Q: The target is an HPF/RaiA family ribosome-associated protein from Xanthomonadales.

Target sequence: MNIPVEITYLGLPPSPALSDHITRHAHRLQHFAPRLQACRVTVSRSEHRHHSGNRFSVTAHASLPGGEFHAGRSCEADRAHEDAYVAASEAIDALRRQLEEFQTIRRERAQSDGRPHGDAA

Starting minibinder: SKSLQEKLKENPSNMTAKELVDKALAILKEAGKKVIKASIFDSENDKETVLAEFGDASSYKAKNYTVLYIPLGPYYDGGEELPLFIPFEIENN

Predicted complex (target, then binder):
């Protein structure tokens, strides 16, 4: 069953193409974290006084039993929609890496708590 | 509380796309959300098919929005989930 994915657009109109892109990538997180409960993604557009173009920020938030995880990315834009896609892909990929690291730490703790072989070596 | 996706799955399967959209819109209206439209998005052809439109969707500049992307699993027996795109406004205040 696919988890709920909530996408918030701040300072730009909602895009079905970008929403589909984000949702597909967020759903793939379930392959790496089967206990994922929800994913929230925020896409923000702002102008920065020291830059001549738009800046996009994407933050991704994942909820699991035992933790919450956050990742964010920003891109400077030659073309607004391409940079938002890149930022979204990178934010979700960073979130994936955090989830994989969290599972590794849990596995190592479970092994050190009860693994007889580790004691015998 | 239950998500829209969870509420949609509580009912028997085999709803048409229109019936599912009508149910989703009723749930959002009950929750006080100002829905802009409901559409199906075909990503392979970059094509949006609008199923319902509300208010002045063309004036959504400078506003904040939340979007529910709703994969309609057991409610769609065509062998593929129907991806719904339902943006609704959130207040800036």
């Amino acid at each position: 069953m696919n988890i709920p994915v909530e996408i918030t657009y701040l300072g730009l109109p909602p895009s079905p193409a970008l929403s589909d892109h984000i949702t597909r990538h967020a759903h793939r997180l379930q392959h790496f974290a089967p206990r994922l409960q929800a994913c929230r993604v925020t896409v923000s557009r702002s102008e920065h006084r020291h830059h001549s173009g738009n800046r996009f920020s994407v933050t991704a938030h994942a909820s699991l039993p035992g933790g919450e995880f956050h990742a964010g990315r920003s891109c400077e834009a030659d073309r607004a929609h391409e940079d938002a896609y890149v930022a979204a892909s990178e934010a979700i990929d960073a979130l994936r890496r955090q989830l994989e690291e969290f599972q590794t730490i849990r596995r190592e703790r479970a092994q050190s708590d009860g693994r007889p072989h580790g004691d015998a070596a | 509380s239950k998500s829209l996706q969870e509420k949609l799955k509580e009912n028997p399967s085999n709803m048409t796309a229109k019936e599912l959209v009508d149910k989703a819109l009723a749930i959002l209206k009950e929750a006080g959300k100002k829905v802009i439209k409901a559409s199906i998005f075909d990503s392979e052809n970059d094509k949006e098919t609008v199923l319902a439109e509300f208010g002045d969707a063309s004036s959504y500049k400078a506003k904040n929005y939340t979007v529910l992307y709703i994969p309609l699993g057991p409610y769609y027996d065509g062998g593929e989930e129907l991806p719904l795109f339902i943006p609704f406004e959130i207040e800036n205040n």

All structures and outcomes here are a model's predictions, and none is a laboratory measurement.

The first mutant is F85R. In the starting design, our reference, F85 lies against target residues P14, S15, P16 and S19. What happens?

A: The mutant is less likely to bind, by the model. The binder shifts, and R85 forms a salt bridge with the target's D20 but also sits by the like-charged R24. Some contacts form elsewhere, while binder N64 loses its hydrogen bond to target G11. The salt bridge probably cannot repay the repulsion and the lost aromatic packing.

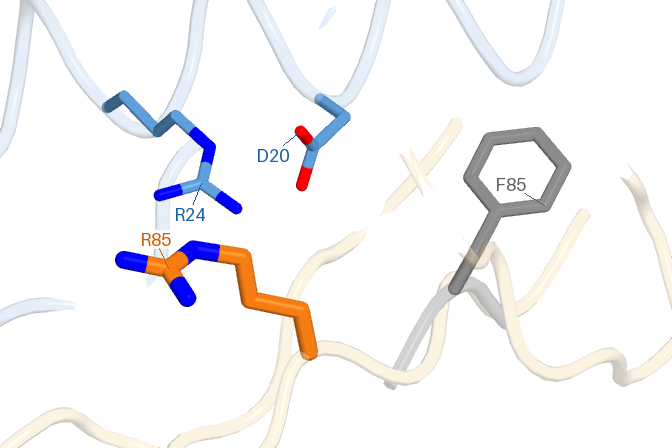
F85R beside target D20 and R24, with the old side chain gray, the new one orange and target residues blue. The close-ups each come from a single predicted structure, whose polar contacts are dashed; the text follows the consensus of the predictions, so the two can differ.

Q: The binder's K61, in a loop, has no lasting contact with the target. What about K61F?

A: The predicted chance of binding stays about level. F61 meets target P13 and R45, but among other rearrangements, binder Y60 and F85 lose touch with target P14. Gains and losses may cancel, and the reference stands.

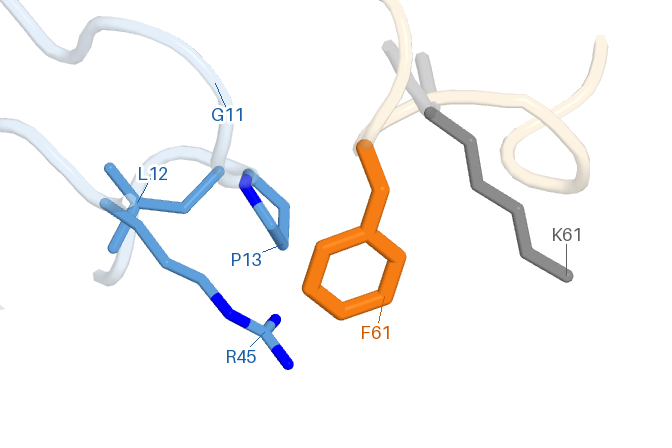
K61F with target G11, L12, P13 and R45.

Q: E48, on the binder's second strand, only grazes target P16. How does E48I fare?

A: By the model, it is far less likely to bind, and no reliable placement on the target emerges. So faint a contact does not explain the drop.

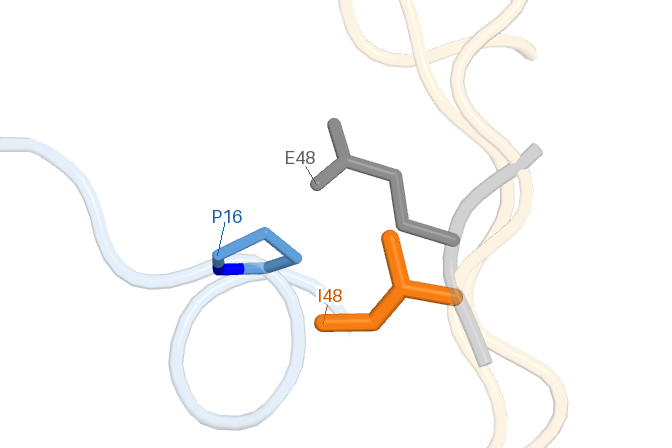
E48I near target P16.

Q: V67, on the binder's third strand, pairs its backbone with target I7 and rests against target Y9. What does V67R do?

A: Binding becomes far less likely in the prediction, with no trustworthy complex. A long, charged side chain probably fits poorly where the two strands meet.

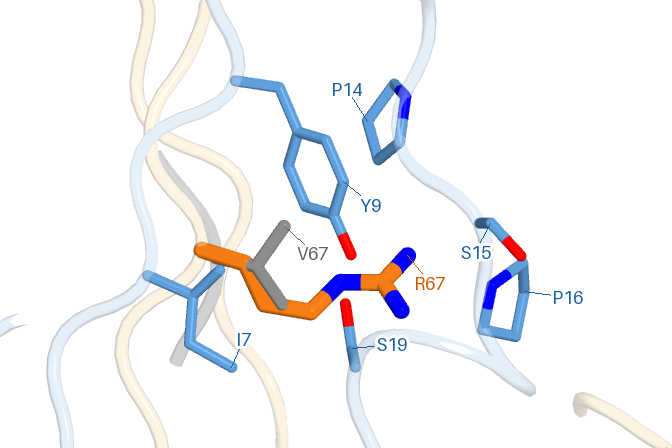
V67R with target I7, Y9, P14 and neighboring residues.

Q: On the same strand, Y65 makes a backbone hydrogen bond with target Y9 and leans on target P14. And Y65Q?

A: The model finds it far less likely to bind and cannot place it with confidence. Glutamine can make the same backbone bond, so the missing ring is the likelier cause.

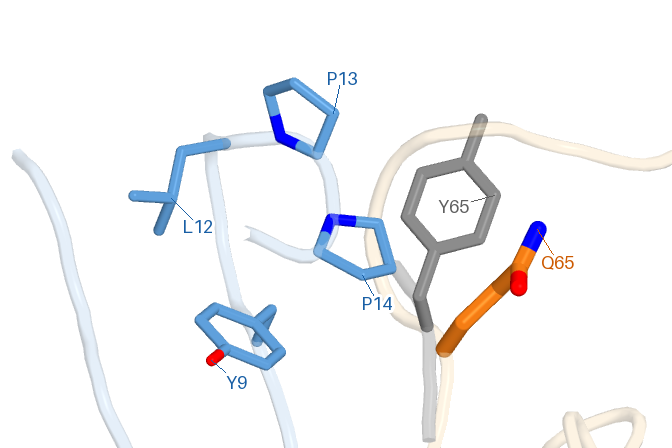
Y65Q with target Y9, L12, P13 and P14.

Q: F41, on the binder's first strand, covers P16, A17 and D20 on the target's helix. What comes of F41A?

A: This mutant is less likely to bind, by the model, and its position on the target is uncertain. A methyl group presumably leaves much of that patch uncovered.

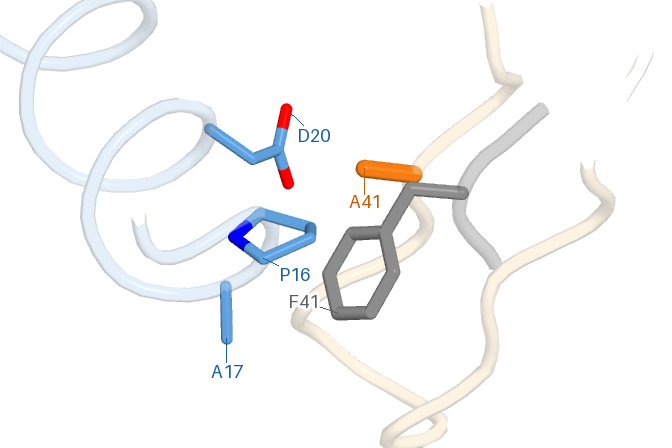
F41A facing target P16, A17 and D20.

Q: Return to binder V67, beside target I7 and Y9. How does V67I compare with the reference?

A: It comes out far less likely to bind, with no dependable arrangement predicted. Isoleucine keeps valine's chemistry and adds just one carbon. Taken with the arginine result, this suggests there is little spare room.

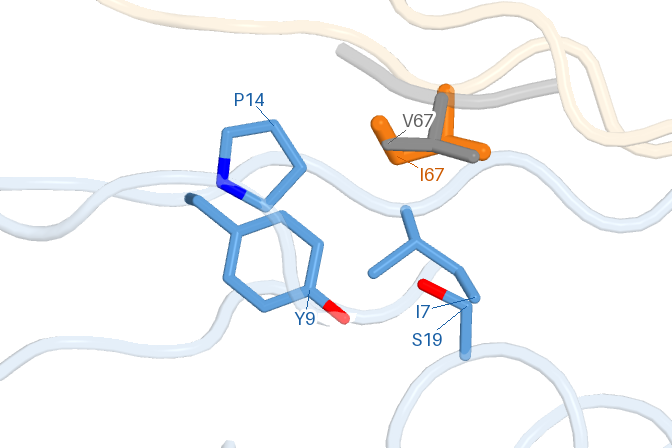
V67I with target I7, Y9, P14 and S19.

Q: The binder's loop residue S43 hydrogen-bonds to target R24. What about S43T?

A: The model rates binding far less likely and settles on no clear complex. Threonine keeps the hydroxyl, so the contact alone does not account for this. Its extra methyl might crowd the loop.

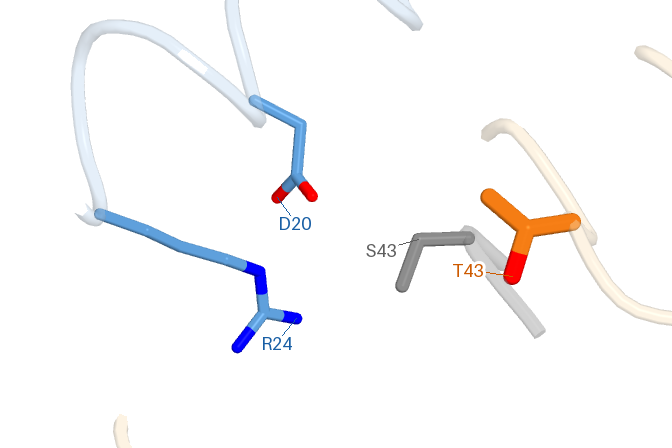
S43T near target D20 and R24, with the mutant laid onto the reference pose.

Q: P87, on the binder's fourth strand, touches target P14. How does P87A do?

A: Far less likely to bind is the prediction, and the docking is unreliable. Alanine offers less nonpolar surface than proline, which may leave this spot underfilled.

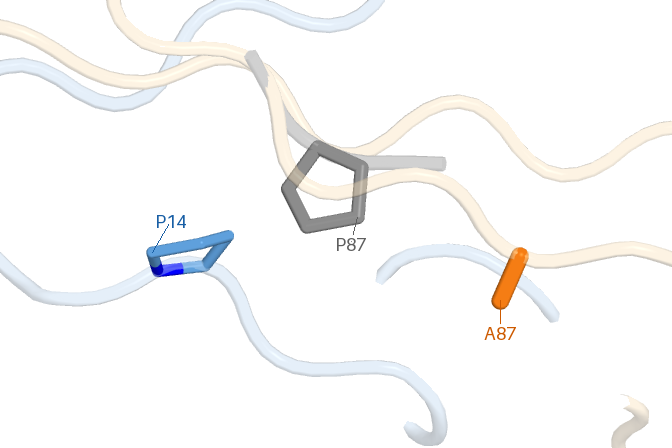
P87A near target P14, with the mutant laid onto the reference pose.

Q: What if binder F41, over target P16, A17 and D20, is changed by F41Q?

A: That makes binding far less likely, by the model, with no convincing placement. Glutamine fares worse than alanine despite its greater length, so the patch seems to need nonpolar cover.

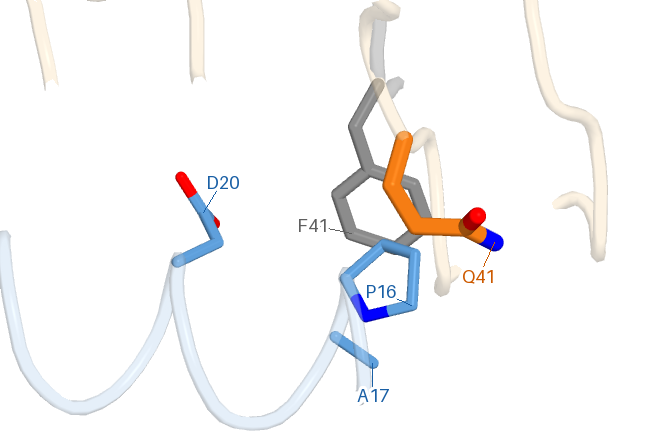
F41Q facing target P16, A17 and D20.

Q: Back to binder Y65, which pairs with target Y9 and contacts P14. What does Y65S give?

A: A mutant predicted to be far less likely to bind, and no well-defined complex. Serine has a hydroxyl, but probably cannot replace a ring lying against proline.

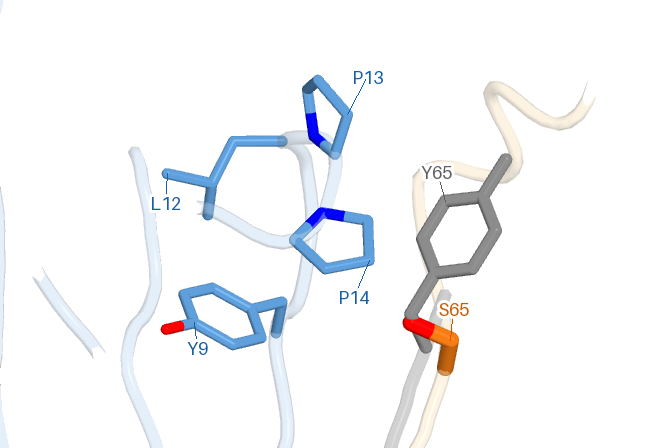
Y65S with target Y9, L12, P13 and P14.

Q: And Y65D, at that same spot by target Y9 and P14?

A: It too is far less likely to bind, and the model cannot seat it reliably. Aspartate removes the ring and brings a charge to a largely nonpolar surface, both plausible costs.

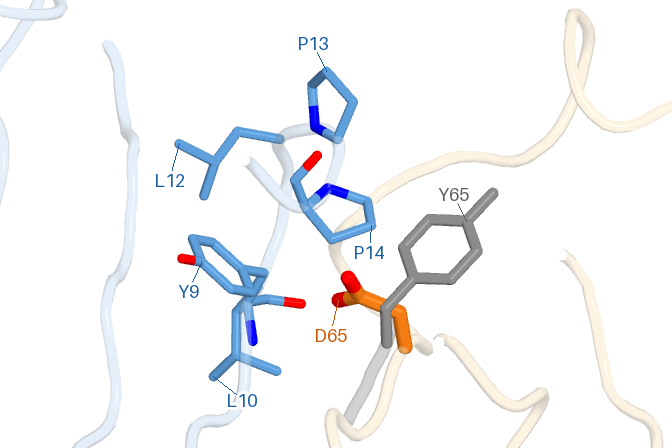
Y65D with target Y9, L10 and L12 to P14, with the mutant laid onto the reference pose.

Q: Y60, in a binder loop, lies against the target's P13 and P14. What happens with Y60L?

A: The modelled likelihood of binding falls steeply, and the placement becomes uncertain. Nonpolar character alone seems insufficient. Prolines often stack against flat aromatic rings, which leucine cannot imitate.

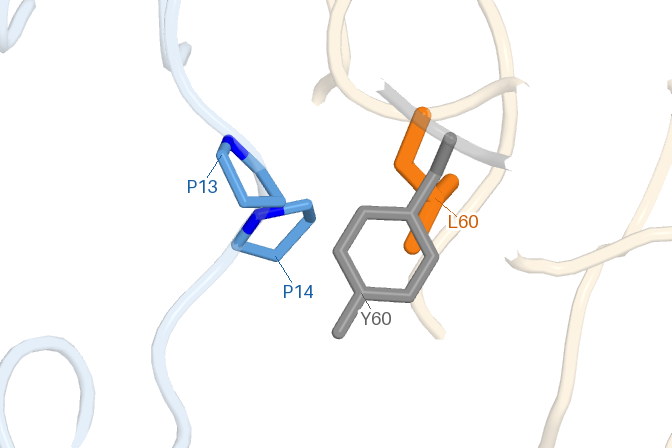
Y60L beside target P13 and P14.

Q: Take binder P87 again, with its contact to target P14. How does P87F fare?

A: It is far more likely to bind, by the model, and becomes the reference. The binder shifts, and F87 lies against S19, D20 and T23 on the target's helix. Binder V67 now reaches target P14, L68 meets target E6, and Y69 hydrogen-bonds to the backbone of target I3. Lost are binder S43's bond to R24, Q5's contact with P4 and Y60's with P14. The large ring probably fills space that proline and alanine cannot, though the new pose may contribute too.

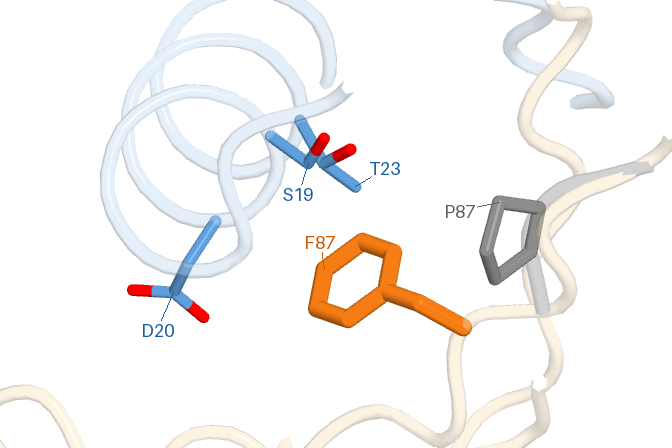
P87F against target S19, D20 and T23, with the old binder laid onto the new pose.

Q: K9, in the binder's first helix, makes no consistent target contact. What does adding K9M do?

A: The model judges this mutant more likely to bind, so it is the new reference, carrying both changes. M9 touches target N2, and binder Q5 and E6 settle against target P4. An uncharged side chain may let this helix sit more comfortably by the target's N-terminus.

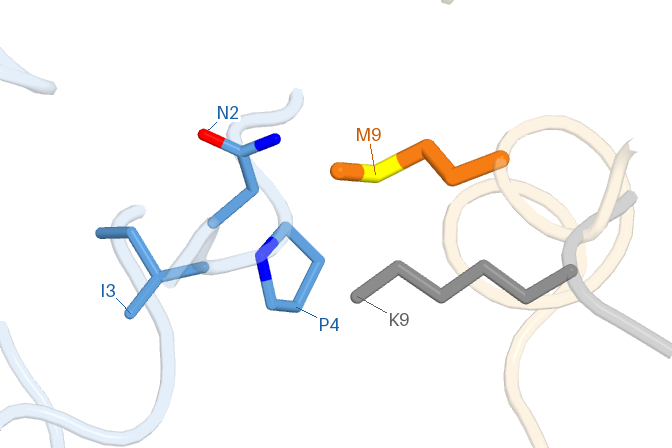
K9M by target N2, I3 and P4, with the old binder laid onto the new pose.

Q: With binder M9 touching target N2, what about M9T?

A: It is about as likely to bind, by the model, and methionine stays. T9 has no persistent target contact, so the earlier gain may owe more to removing lysine than to touching N2.

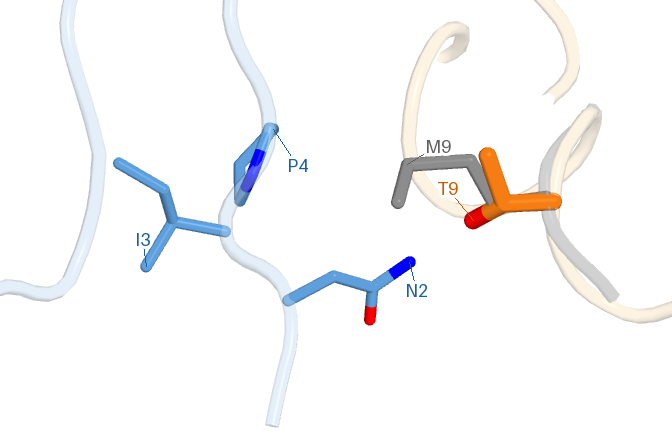
M9T by target N2, I3 and P4.

Q: L68, on the binder's third strand, rests against target E6. How does L68Y do?

A: The prediction hardly moves, and the reference is kept. Y68 makes no regular target contact, while binder F85 gains target H27 and F87 loses target T23. The contact with E6 appears dispensable.

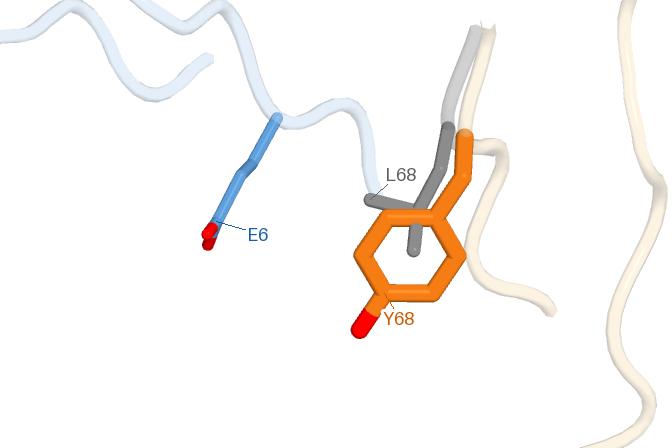
L68Y near target E6.

Q: In this reference, binder Y65 pairs with target Y9 and lies along L12, P13 and P14. What does Y65F do?

A: Binding is about equally likely in the model, so tyrosine stays. F65 keeps the backbone bond and contacts target Y9 and P14, though binder N64 loses its bond to target G11. Set beside glutamine, serine and aspartate, which were tried in the starting design, this suggests that the ring matters and the hydroxyl adds little.

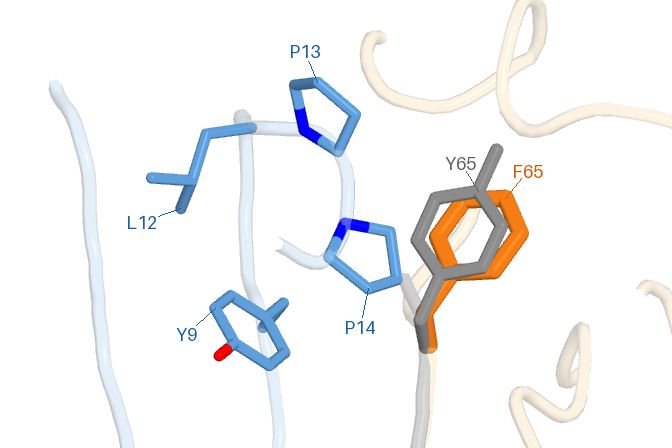
Y65F with target Y9, L12, P13 and P14.

Q: Which design is best overall?

A: The one carrying P87F and K9M. By the model it is far more likely to bind than the start, and its interface is confidently predicted.

Its sequence: SKSLQEKLMENPSNMTAKELVDKALAILKEAGKKVIKASIFDSENDKETVLAEFGDASSYKAKNYTVLYIPLGPYYDGGEELPLFIFFEIENN

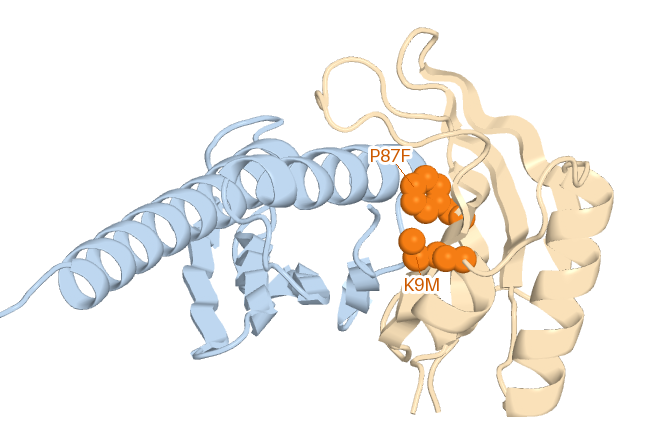
The final complex, with the target pale blue, the binder pale orange and the side chains changed by K9M and P87F as orange spheres.

Q: What does this target want from a binder?

A: The predictions favor a strand that pairs with the target's own, here through backbone bonds from binder Y65 and V67 to target Y9 and I7. Position 67 does best with compact valine, and position 65 with either tyrosine or phenylalanine.

They also favor aromatic rings over the target's proline-rich loop and the helix after it. Binder Y60 and Y65 cover the loop around P13, F41 covers P16, A17 and D20, and F87 covers S19, D20 and T23. Binder F85 extends this to T23 and R24, and Y69, never varied, reaches H27. Near the target's N-terminus, uncharged methionine or threonine at binder position 9 is preferred to lysine, while the changes at 61 and 68 make little difference.

The predictions disfavor replacing the rings at binder positions 41, 60, 65 and 85 with the nonaromatic residues tried, even when a salt bridge results. They also argue against enlarging V67 or putting alanine at 87. S43T and E48I are costly in the starting design for reasons the contacts leave unclear, so a modest-looking change cannot be assumed harmless.